Interviewer: One aspartate stands out at this site, held on a target loop by two of the antibody's arginines. The target is a bacterial cupin domain protein: MQRDQLTFRNGFRLSIANQRSQAAVMVIPPGSSEGGPDNDHRASDQWLYVVEGTGAAIVNGHRYPLKPGAIILIERGDRHELKATGRSPLKTVNLYVPPAFEDKDTPRPAGMSSQRP

The starting binder is an antibody Fv: VH: QVQLQQSGPRLVRPSQTLSLTCAISGDSISAFLAAWSWIRQSPSRGLEWLGRTLVQDDGENDYAVSVKSRITVNPDTSRNQFTLQLNSVTPEDTALYYCARRKGGSPFGGGFYFHYWGQGTLVTVSS VL: QSALTQPASVSGSPGQSITISCTGTSSAVGKYYYVNWYQQHPDKAPKVLLYENSKRASGVSSRFSGSKSGNTASLTISGLQAEDQADYHCSSKAKGTGAVFGGGTKLTVL

Backbone model:
Amino acid sequence: MQRDQLTFRNGFRLSIANQRSQAAVMVIPPGSSEGGPDNDHRASDQWLYVVEGTGAAIVNGHRYPLKPGAIILIERGDRHELKATGRSPLKTVNLYVPPAFEDKDTPRPAGMSSQRP
Amino acid sequence: QVQLQQSGPRLVRPSQTLSLTCAISGDSISAFLAAWSWIRQSPSRGLEWLGRTLVQDDGENDYAVSVKSRITVNPDTSRNQFTLQLNSVTPEDTALYYCARRKGGSPFGGGFYFHYWGQGTLVTVSS
Amino acid sequence: QSALTQPASVSGSPGQSITISCTGTSSAVGKYYYVNWYQQHPDKAPKVLLYENSKRASGVSSRFSGSKSGNTASLTISGLQAEDQADYHCSSKAKGTGAVFGGGTKLTVL
């Protein structure tokens, strides 16, 4: 059993994970964005839940509004960008299936075991 | 266009602190998840990453193990610049020092590469 | 000394294809998933050519291509031109380390 108390400060933070999925928090400041239209080789599905704030997801060129309570699935291989369009930060919880990161600076290919230190 | 302009002394005595500044134009140091790094180059070691700062993250600087006890990278958001401080230098710290920006806006898409570099500052450590 | 090993030099004639290798040392086996490549002309900062093993950075000619098989990444330059004469560096990152660079390869165009 694993648990964590999430904090929603600006940035990207990894949380708990097992071999099948990985949790993270992403908080995008007003007017900022994450990702881009040519970012297309993510090896994991990304479940994204909006805790607070407003914004938009651009997935494969299509724009979808985001507000609190929104949940989206960005499938592996989807090109995506997330924008904070309101006056407050866009606060999200993210689940990567399978895990996508060794740490926040080190991406992991799908199906790879976690690296040893 | 993003540009990185370096400044700082080119001669530093052993045991002193090496201090360099990297001024950013054409982008904000606070750009979301942009990492601002120092990298050095010498004939014996080639390119060597020293450390980085991420302004929009929980104060998480990351430093190379080889210099971790002596290095500090500090952002200055009011001046849109960041600094390198390397304490207790020796002649082995003589190198060409670069500041660099890791690709912004997409650190999670596998694009962890240095897209913008400063002009380089040759720092000599000798008596 | 580096976890990534490159040949010290390679050479080719205009119009030929050449390949530069980047191989993880024994301690790096299985740790470096994605390799980036940088070109560095004399007295200039490095410029990124490829990222994620094979993706070209914006504005980079299709003459530059990359691949990775197991513990070895390769940069291939086809249709070699005089301006390709430069140093080439591979780079990668593993968990718990910063970015690491290969020792560099000097390409001479004859």

How do we read the interface?

Designer: That aspartate is Asp105. Target residues have no prefix, while H: and L: mark the binder's heavy and light chains, each numbered sequentially. The structures and binding effects may be plausible, but all are computed and none is measured.

Interviewer: What happens with L:K93R and L:K95L together?

Designer: L:Lys93 forms a salt bridge with Asp103, touches Asp105 and hydrogen-bonds to Thr106, while L:Lys95 meets Glu102 and Gln115. This candidate is predicted to bind worse than the start. Arginine contacts Asp105 and Thr106 but loses the bridge, and leucine touches only Pro117. Poorer charge pairing with this acidic loop may be responsible, though the two effects cannot be separated.

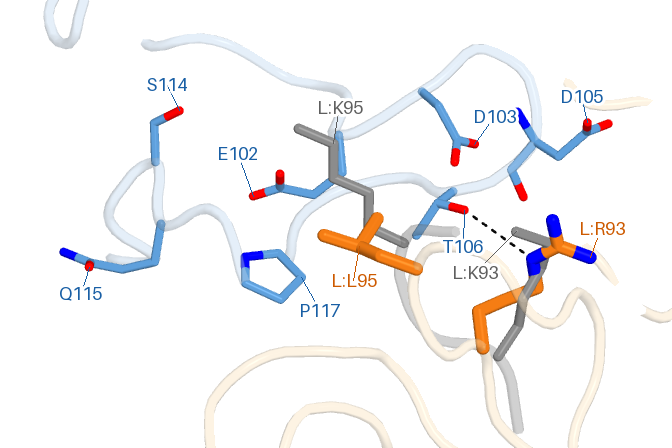
L:K93R and L:K95L, with old side chains gray, new ones orange and target residues blue, including Glu102, Asp103, Asp105 and Pro117. Dashes in these pictures mark polar contacts in a single prediction; a bond that most other predictions lack is treated as absent in the text.

Interviewer: What about L:Y33S?

Designer: L:Tyr33 hydrogen-bonds to Glu102 and Gln115 and lies against Arg108, Pro109 and Met112. The mutation is expected to hurt greatly. Serine makes no lasting contact, probably because it is too short to reach the surface the ring covers.

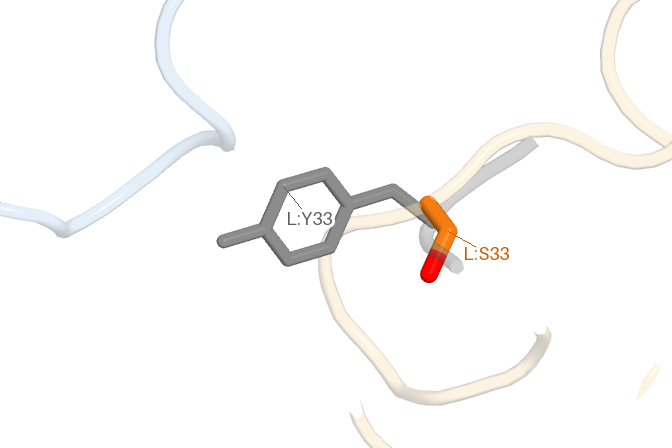
L:Y33S, with the old binder overlaid on the new pose.

Interviewer: And H:R102T with L:Y33I?

Designer: These replace one of the arginines paired with Asp105 and that same tyrosine. The candidate is predicted to bind worse. Neither new residue holds on to the target, so either loss could contribute.

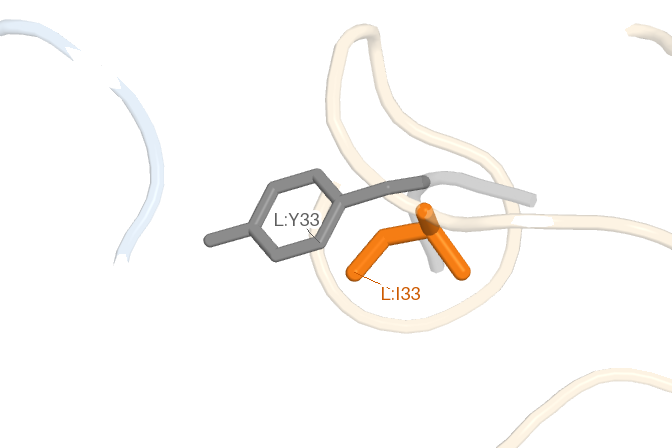
L:Y33I, with the old binder superimposed on the new pose.

Interviewer: How does L:Y33M fare alone?

Designer: It again removes the ring lying against Glu102 and Pro109, and it is expected to hurt. Methionine touches only Thr106. Its longer, nonpolar side chain may explain why it costs less than serine, but it does not reproduce the tyrosine's hydrogen bonds.

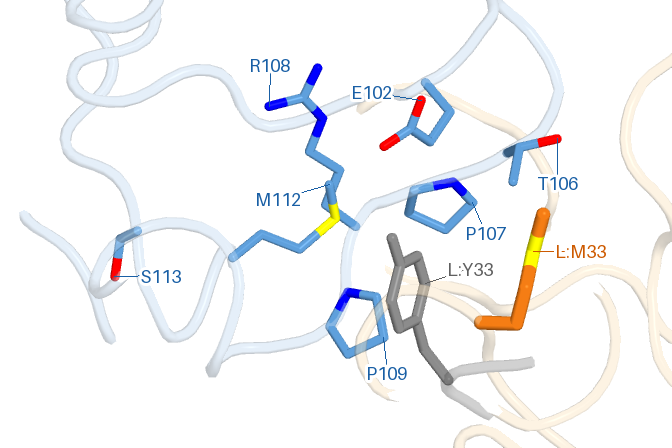
L:Y33M with Glu102, Thr106, Pro109 and Met112.

Interviewer: Suppose H:G105H comes with L:Y33T.

Designer: Besides the tyrosine, that changes a glycine whose backbone hydrogen-bonds to the backbone of Gly35. This candidate is predicted to bind far worse. No reliable pose emerges, so contacts cannot explain the result.

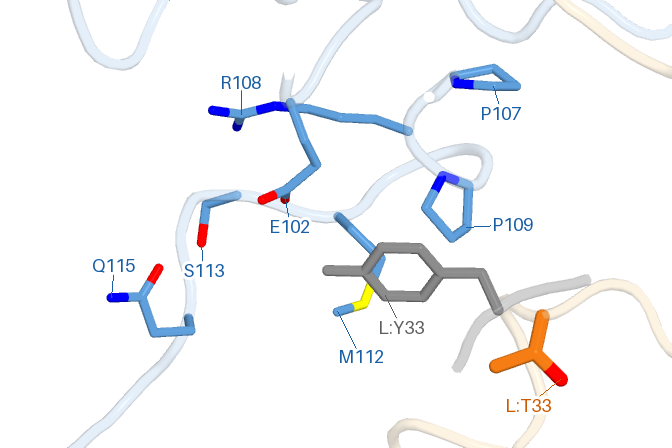
L:Y33T with Glu102, Arg108, Pro109 and Gln115.

Interviewer: What does H:F32H do?

Designer: H:Phe32, in CDR-H1, covers Gly11, Glu34 and the stretch from Met26 to Pro29. Histidine is expected to hurt badly. It stays on the patch but loses Val27 and Ile28, suggesting that this largely nonpolar surface prefers the bigger, greasier ring.

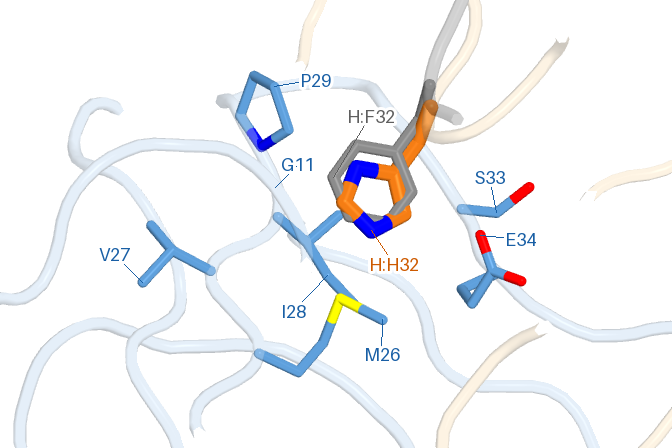
H:F32H with Gly11, Met26, Val27, Ile28 and Pro29.

Interviewer: How about H:D58P plus H:P107I?

Designer: H:Asp58 forms salt bridges with Arg9 and Arg13, while H:Pro107, in CDR-H3, has no stable contact. This candidate is predicted to bind better and becomes the current lead. Isoleucine rests against Phe12 and Tyr96. The new proline only grazes the arginines, but neighboring H:Asp57 gains a backbone hydrogen bond with Asn10. Covering aromatic surface and reshaping CDR-H2 could both help, and neither mutation is tested alone.

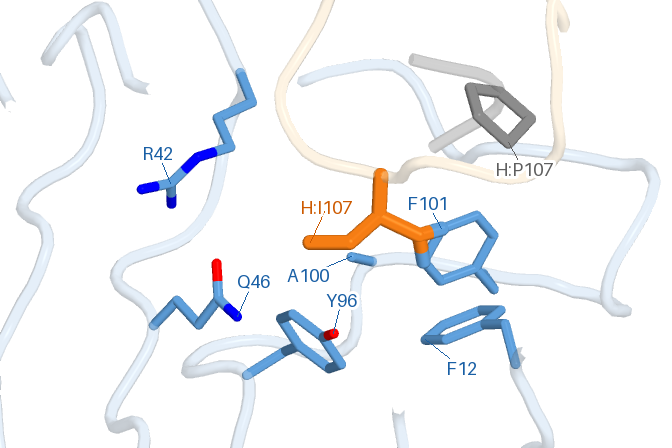
H:P107I with Phe12, Tyr96 and Phe101, the old binder overlaid on the new pose.

Interviewer: With those carried forward, what about H:F108W?

Designer: In the current lead, H:Phe108 touches Asn39 and His80, with a backbone hydrogen bond to Asn39. Tryptophan is expected to help, and it is kept. It touches both residues and also reaches Arg42, Tyr96, Ala100 and Phe101, so its larger ring probably fills this aromatic-rich site more fully. Nearby, H:Gly105 and H:Ser106 regain hydrogen bonds to Gly35 and Asn39, respectively.

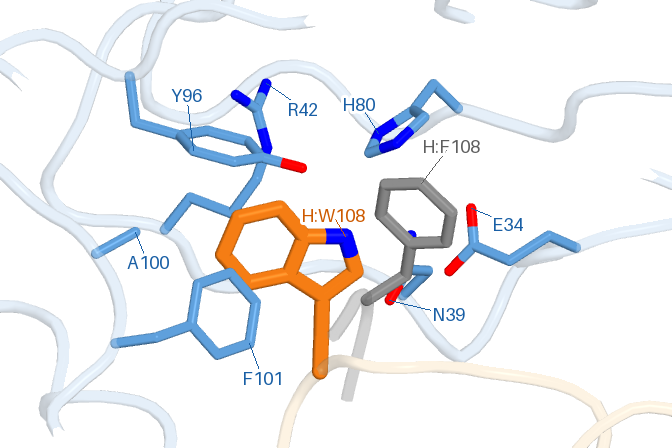
H:F108W with Asn39, Arg42, His80, Tyr96 and Phe101, the old binder overlaid on the new pose.

Interviewer: What comes of L:A28E?

Designer: L:Ala28 has no lasting contact with the target. The candidate is predicted to bind far worse than the current lead. Glutamate makes no lasting contact either, but L:Tyr33 loses Glu102 and Arg108. The added charge may disturb CDR-L1 or be repelled by the acidic target loop, though the evidence is indirect.

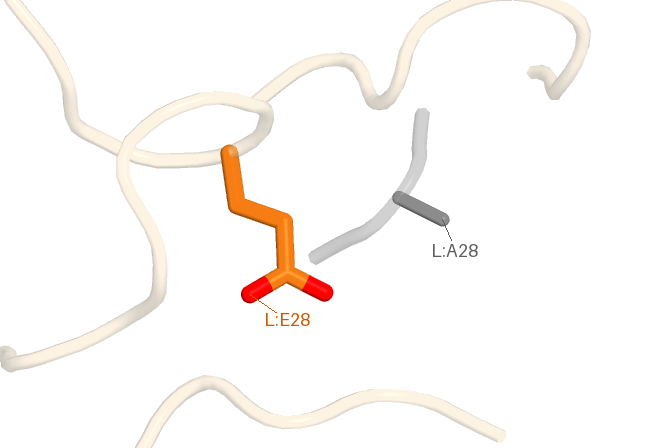
L:A28E, with the old binder laid over the new pose.

Interviewer: And H:I107M?

Designer: H:Ile107 now nestles among Phe12, Met26, Glu34 and Phe101, its backbone hydrogen-bonded to Glu34. Methionine is expected to hurt. It touches the same residues, but that bond disappears, as do the loop's bonds to Gly35 and Asn39. Branched isoleucine may hold the loop in shape better than flexible methionine.

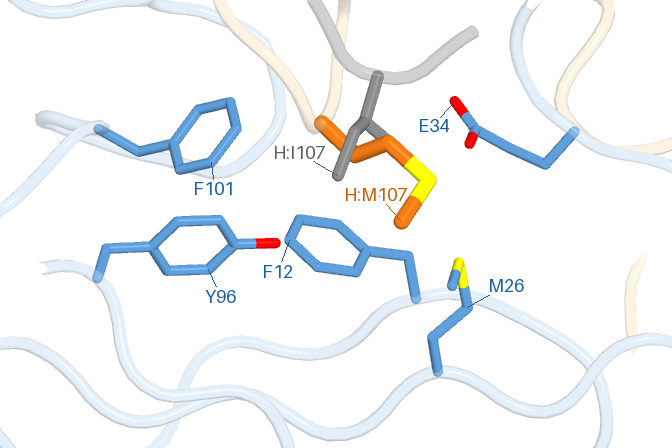
H:I107M with Phe12, Met26, Glu34 and Phe101.

Interviewer: What is the effect of H:G109V?

Designer: H:Gly109 only brushes the target's Pro107. Predicted binding is essentially unchanged, and the current lead keeps glycine. Valine just skims Arg42 and Pro107, apparently burying too little surface to matter.

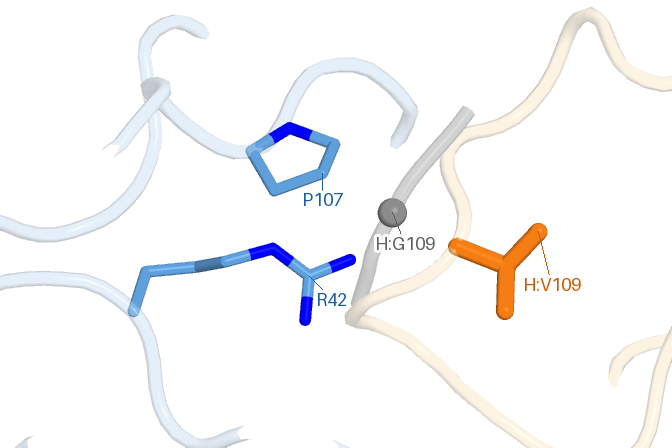
H:G109V with the target's Arg42 and Pro107.

Interviewer: How does H:D57S compare?

Designer: H:Asp57 lies against Arg9 in a salt bridge, and its backbone hydrogen-bonds to Asn10 and Arg13. The serine candidate is predicted to bind worse. Its only link there is a hydrogen bond to the Asn10 backbone, so losing the charge pair is a likely cause.

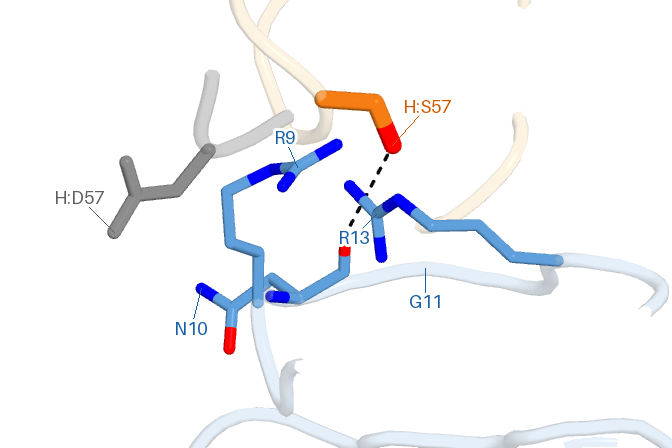
H:D57S with Arg9, Asn10, Gly11 and Arg13.

Interviewer: What does H:G105S change?

Designer: H:Gly105 ties CDR-H3 to Gly35, backbone to backbone. Serine is expected to hurt. That bond is gone, the new residue merely brushes Lys104, and H:Ser106 lets go of Asn39. Glycine allows backbone angles that other residues find costly, and the loop may need that freedom here.

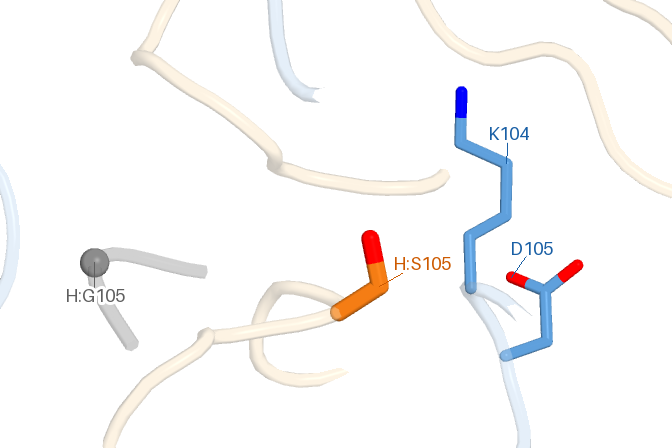
H:G105S with the target's Lys104 and Asp105, the old binder overlaid on the new pose.

Interviewer: What about H:S106L together with L:Y33D?

Designer: H:Ser106 hydrogen-bonds to Asn39. L:Tyr33 now bonds to Glu102 and touches Thr106, Arg108 and Pro109. The combination is expected to hurt severely. The pose shifts, leucine meets Phe12 and Phe101, and CDR-H3 loses its backbone bonds to Glu34 and Gly35. Aspartate finds no steady partner and may be unwelcome near Glu102. Either mutation could be responsible.

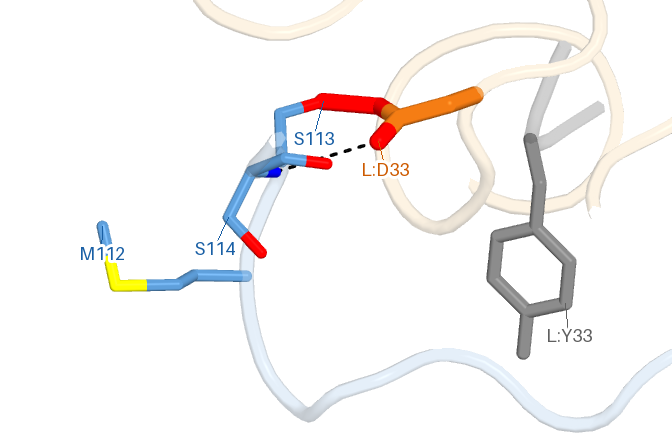
L:Y33D with Met112, Ser113 and Ser114, the old binder superimposed on the new pose.

Interviewer: And L:N53T?

Designer: L:Asn53, in CDR-L2, makes no persistent contact with the target. This candidate is predicted to bind better and becomes the current lead. Threonine has no persistent contact either. Elsewhere, H:Phe112 settles against the target's Pro107, but two pairs of like charges also draw close, so the contacts do not clearly explain the gain.

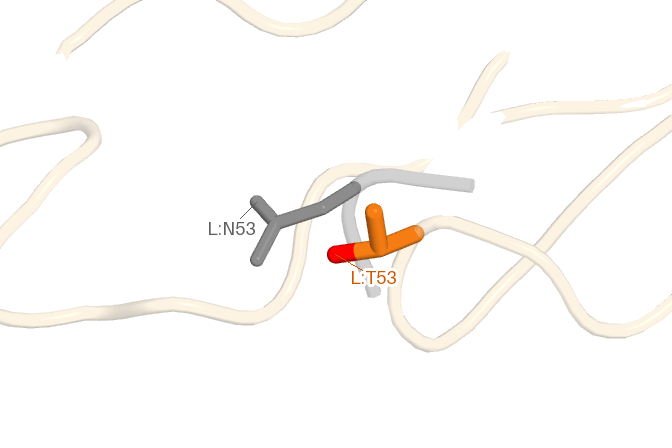
L:N53T, with no target residue near enough to be drawn.

Interviewer: With that carried forward, how does H:D57T fare?

Designer: H:Asp57 still pairs with Arg9 and makes its backbone bonds to Asn10 and Arg13. Threonine is expected to hurt greatly. It only leans on Asn10, with neither the salt bridge nor the hydrogen bonds. Like serine it lacks the charge, and its branching may also strain the CDR-H2 backbone.

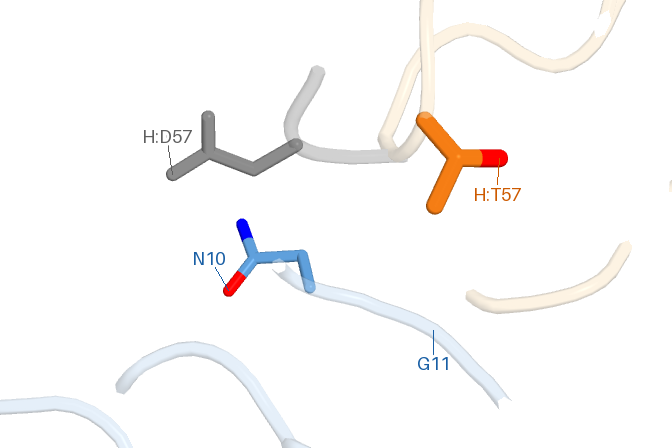
H:D57T with Asn10 and Gly11, the old binder laid over the new pose.

Interviewer: What happens with H:E60D?

Designer: H:Glu60, also in CDR-H2, forms a salt bridge with Lys104. The aspartate candidate is predicted to bind worse. The bridge survives, but H:Phe32 loses Gly11, L:Lys55 loses its bond to the Asp38 backbone, and L:Lys93 parts from Asp103. Reaching Lys104 with a shorter side chain may pull the binder away from those partners.

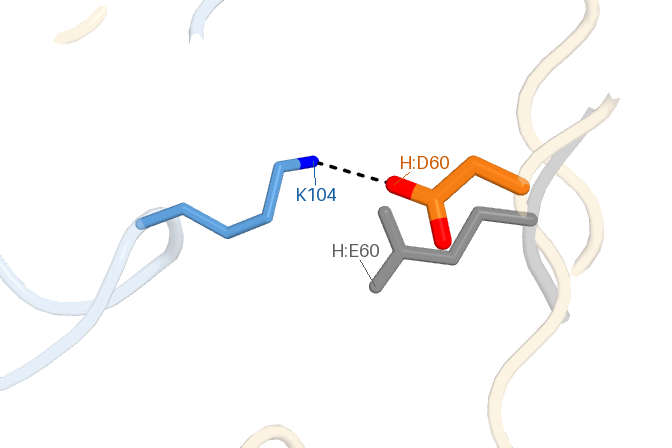
H:E60D with Lys104.

Interviewer: Which design comes out best overall?

Designer: It carries H:D58P, H:P107I, H:F108W and L:N53T, and it is predicted to bind far better than the start, with a confidently modelled interface: VH: QVQLQQSGPRLVRPSQTLSLTCAISGDSISAFLAAWSWIRQSPSRGLEWLGRTLVQDPGENDYAVSVKSRITVNPDTSRNQFTLQLNSVTPEDTALYYCARRKGGSIWGGGFYFHYWGQGTLVTVSS VL: QSALTQPASVSGSPGQSITISCTGTSSAVGKYYYVNWYQQHPDKAPKVLLYETSKRASGVSSRFSGSKSGNTASLTISGLQAEDQADYHCSSKAKGTGAVFGGGTKLTVL

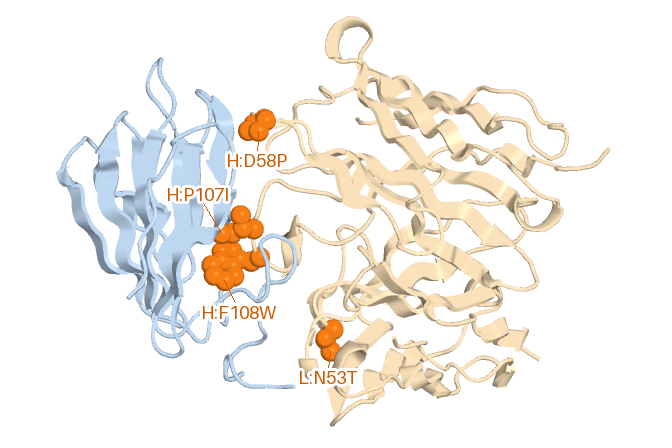
The whole final complex, with the target pale blue, the binder pale orange and the side chains that differ from the start as orange spheres.

Interviewer: So what does this target want from a binder?

Designer: The predictions favor large nonpolar side chains at three positions: phenylalanine at H:32 over Met26, Ile28 and Pro29, isoleucine at H:107 against Phe12 and Phe101, and tryptophan at H:108 among His80, Tyr96 and Phe101. They also favor glycine at H:105, with its backbone bond to Gly35.

Around these, they favor complementary charges of suitable reach, with H:Asp57 on Arg9 and H:Glu60 on Lys104. The best design also keeps H:Arg52 and H:Arg102 on Asp105, L:Lys93 on Asp103 and L:Lys55 on Asp40, though none of those is tested alone. L:Tyr33 is not among its steady contacts, yet every candidate replacing that ring is predicted to bind worse. L:Thr53 is favored for reasons that remain unclear.

The predictions argue against a polar ring at H:32, methionine at H:107, a side chain at H:105, a small neutral residue at H:57, a shorter acid at H:60 and glutamate at L:28.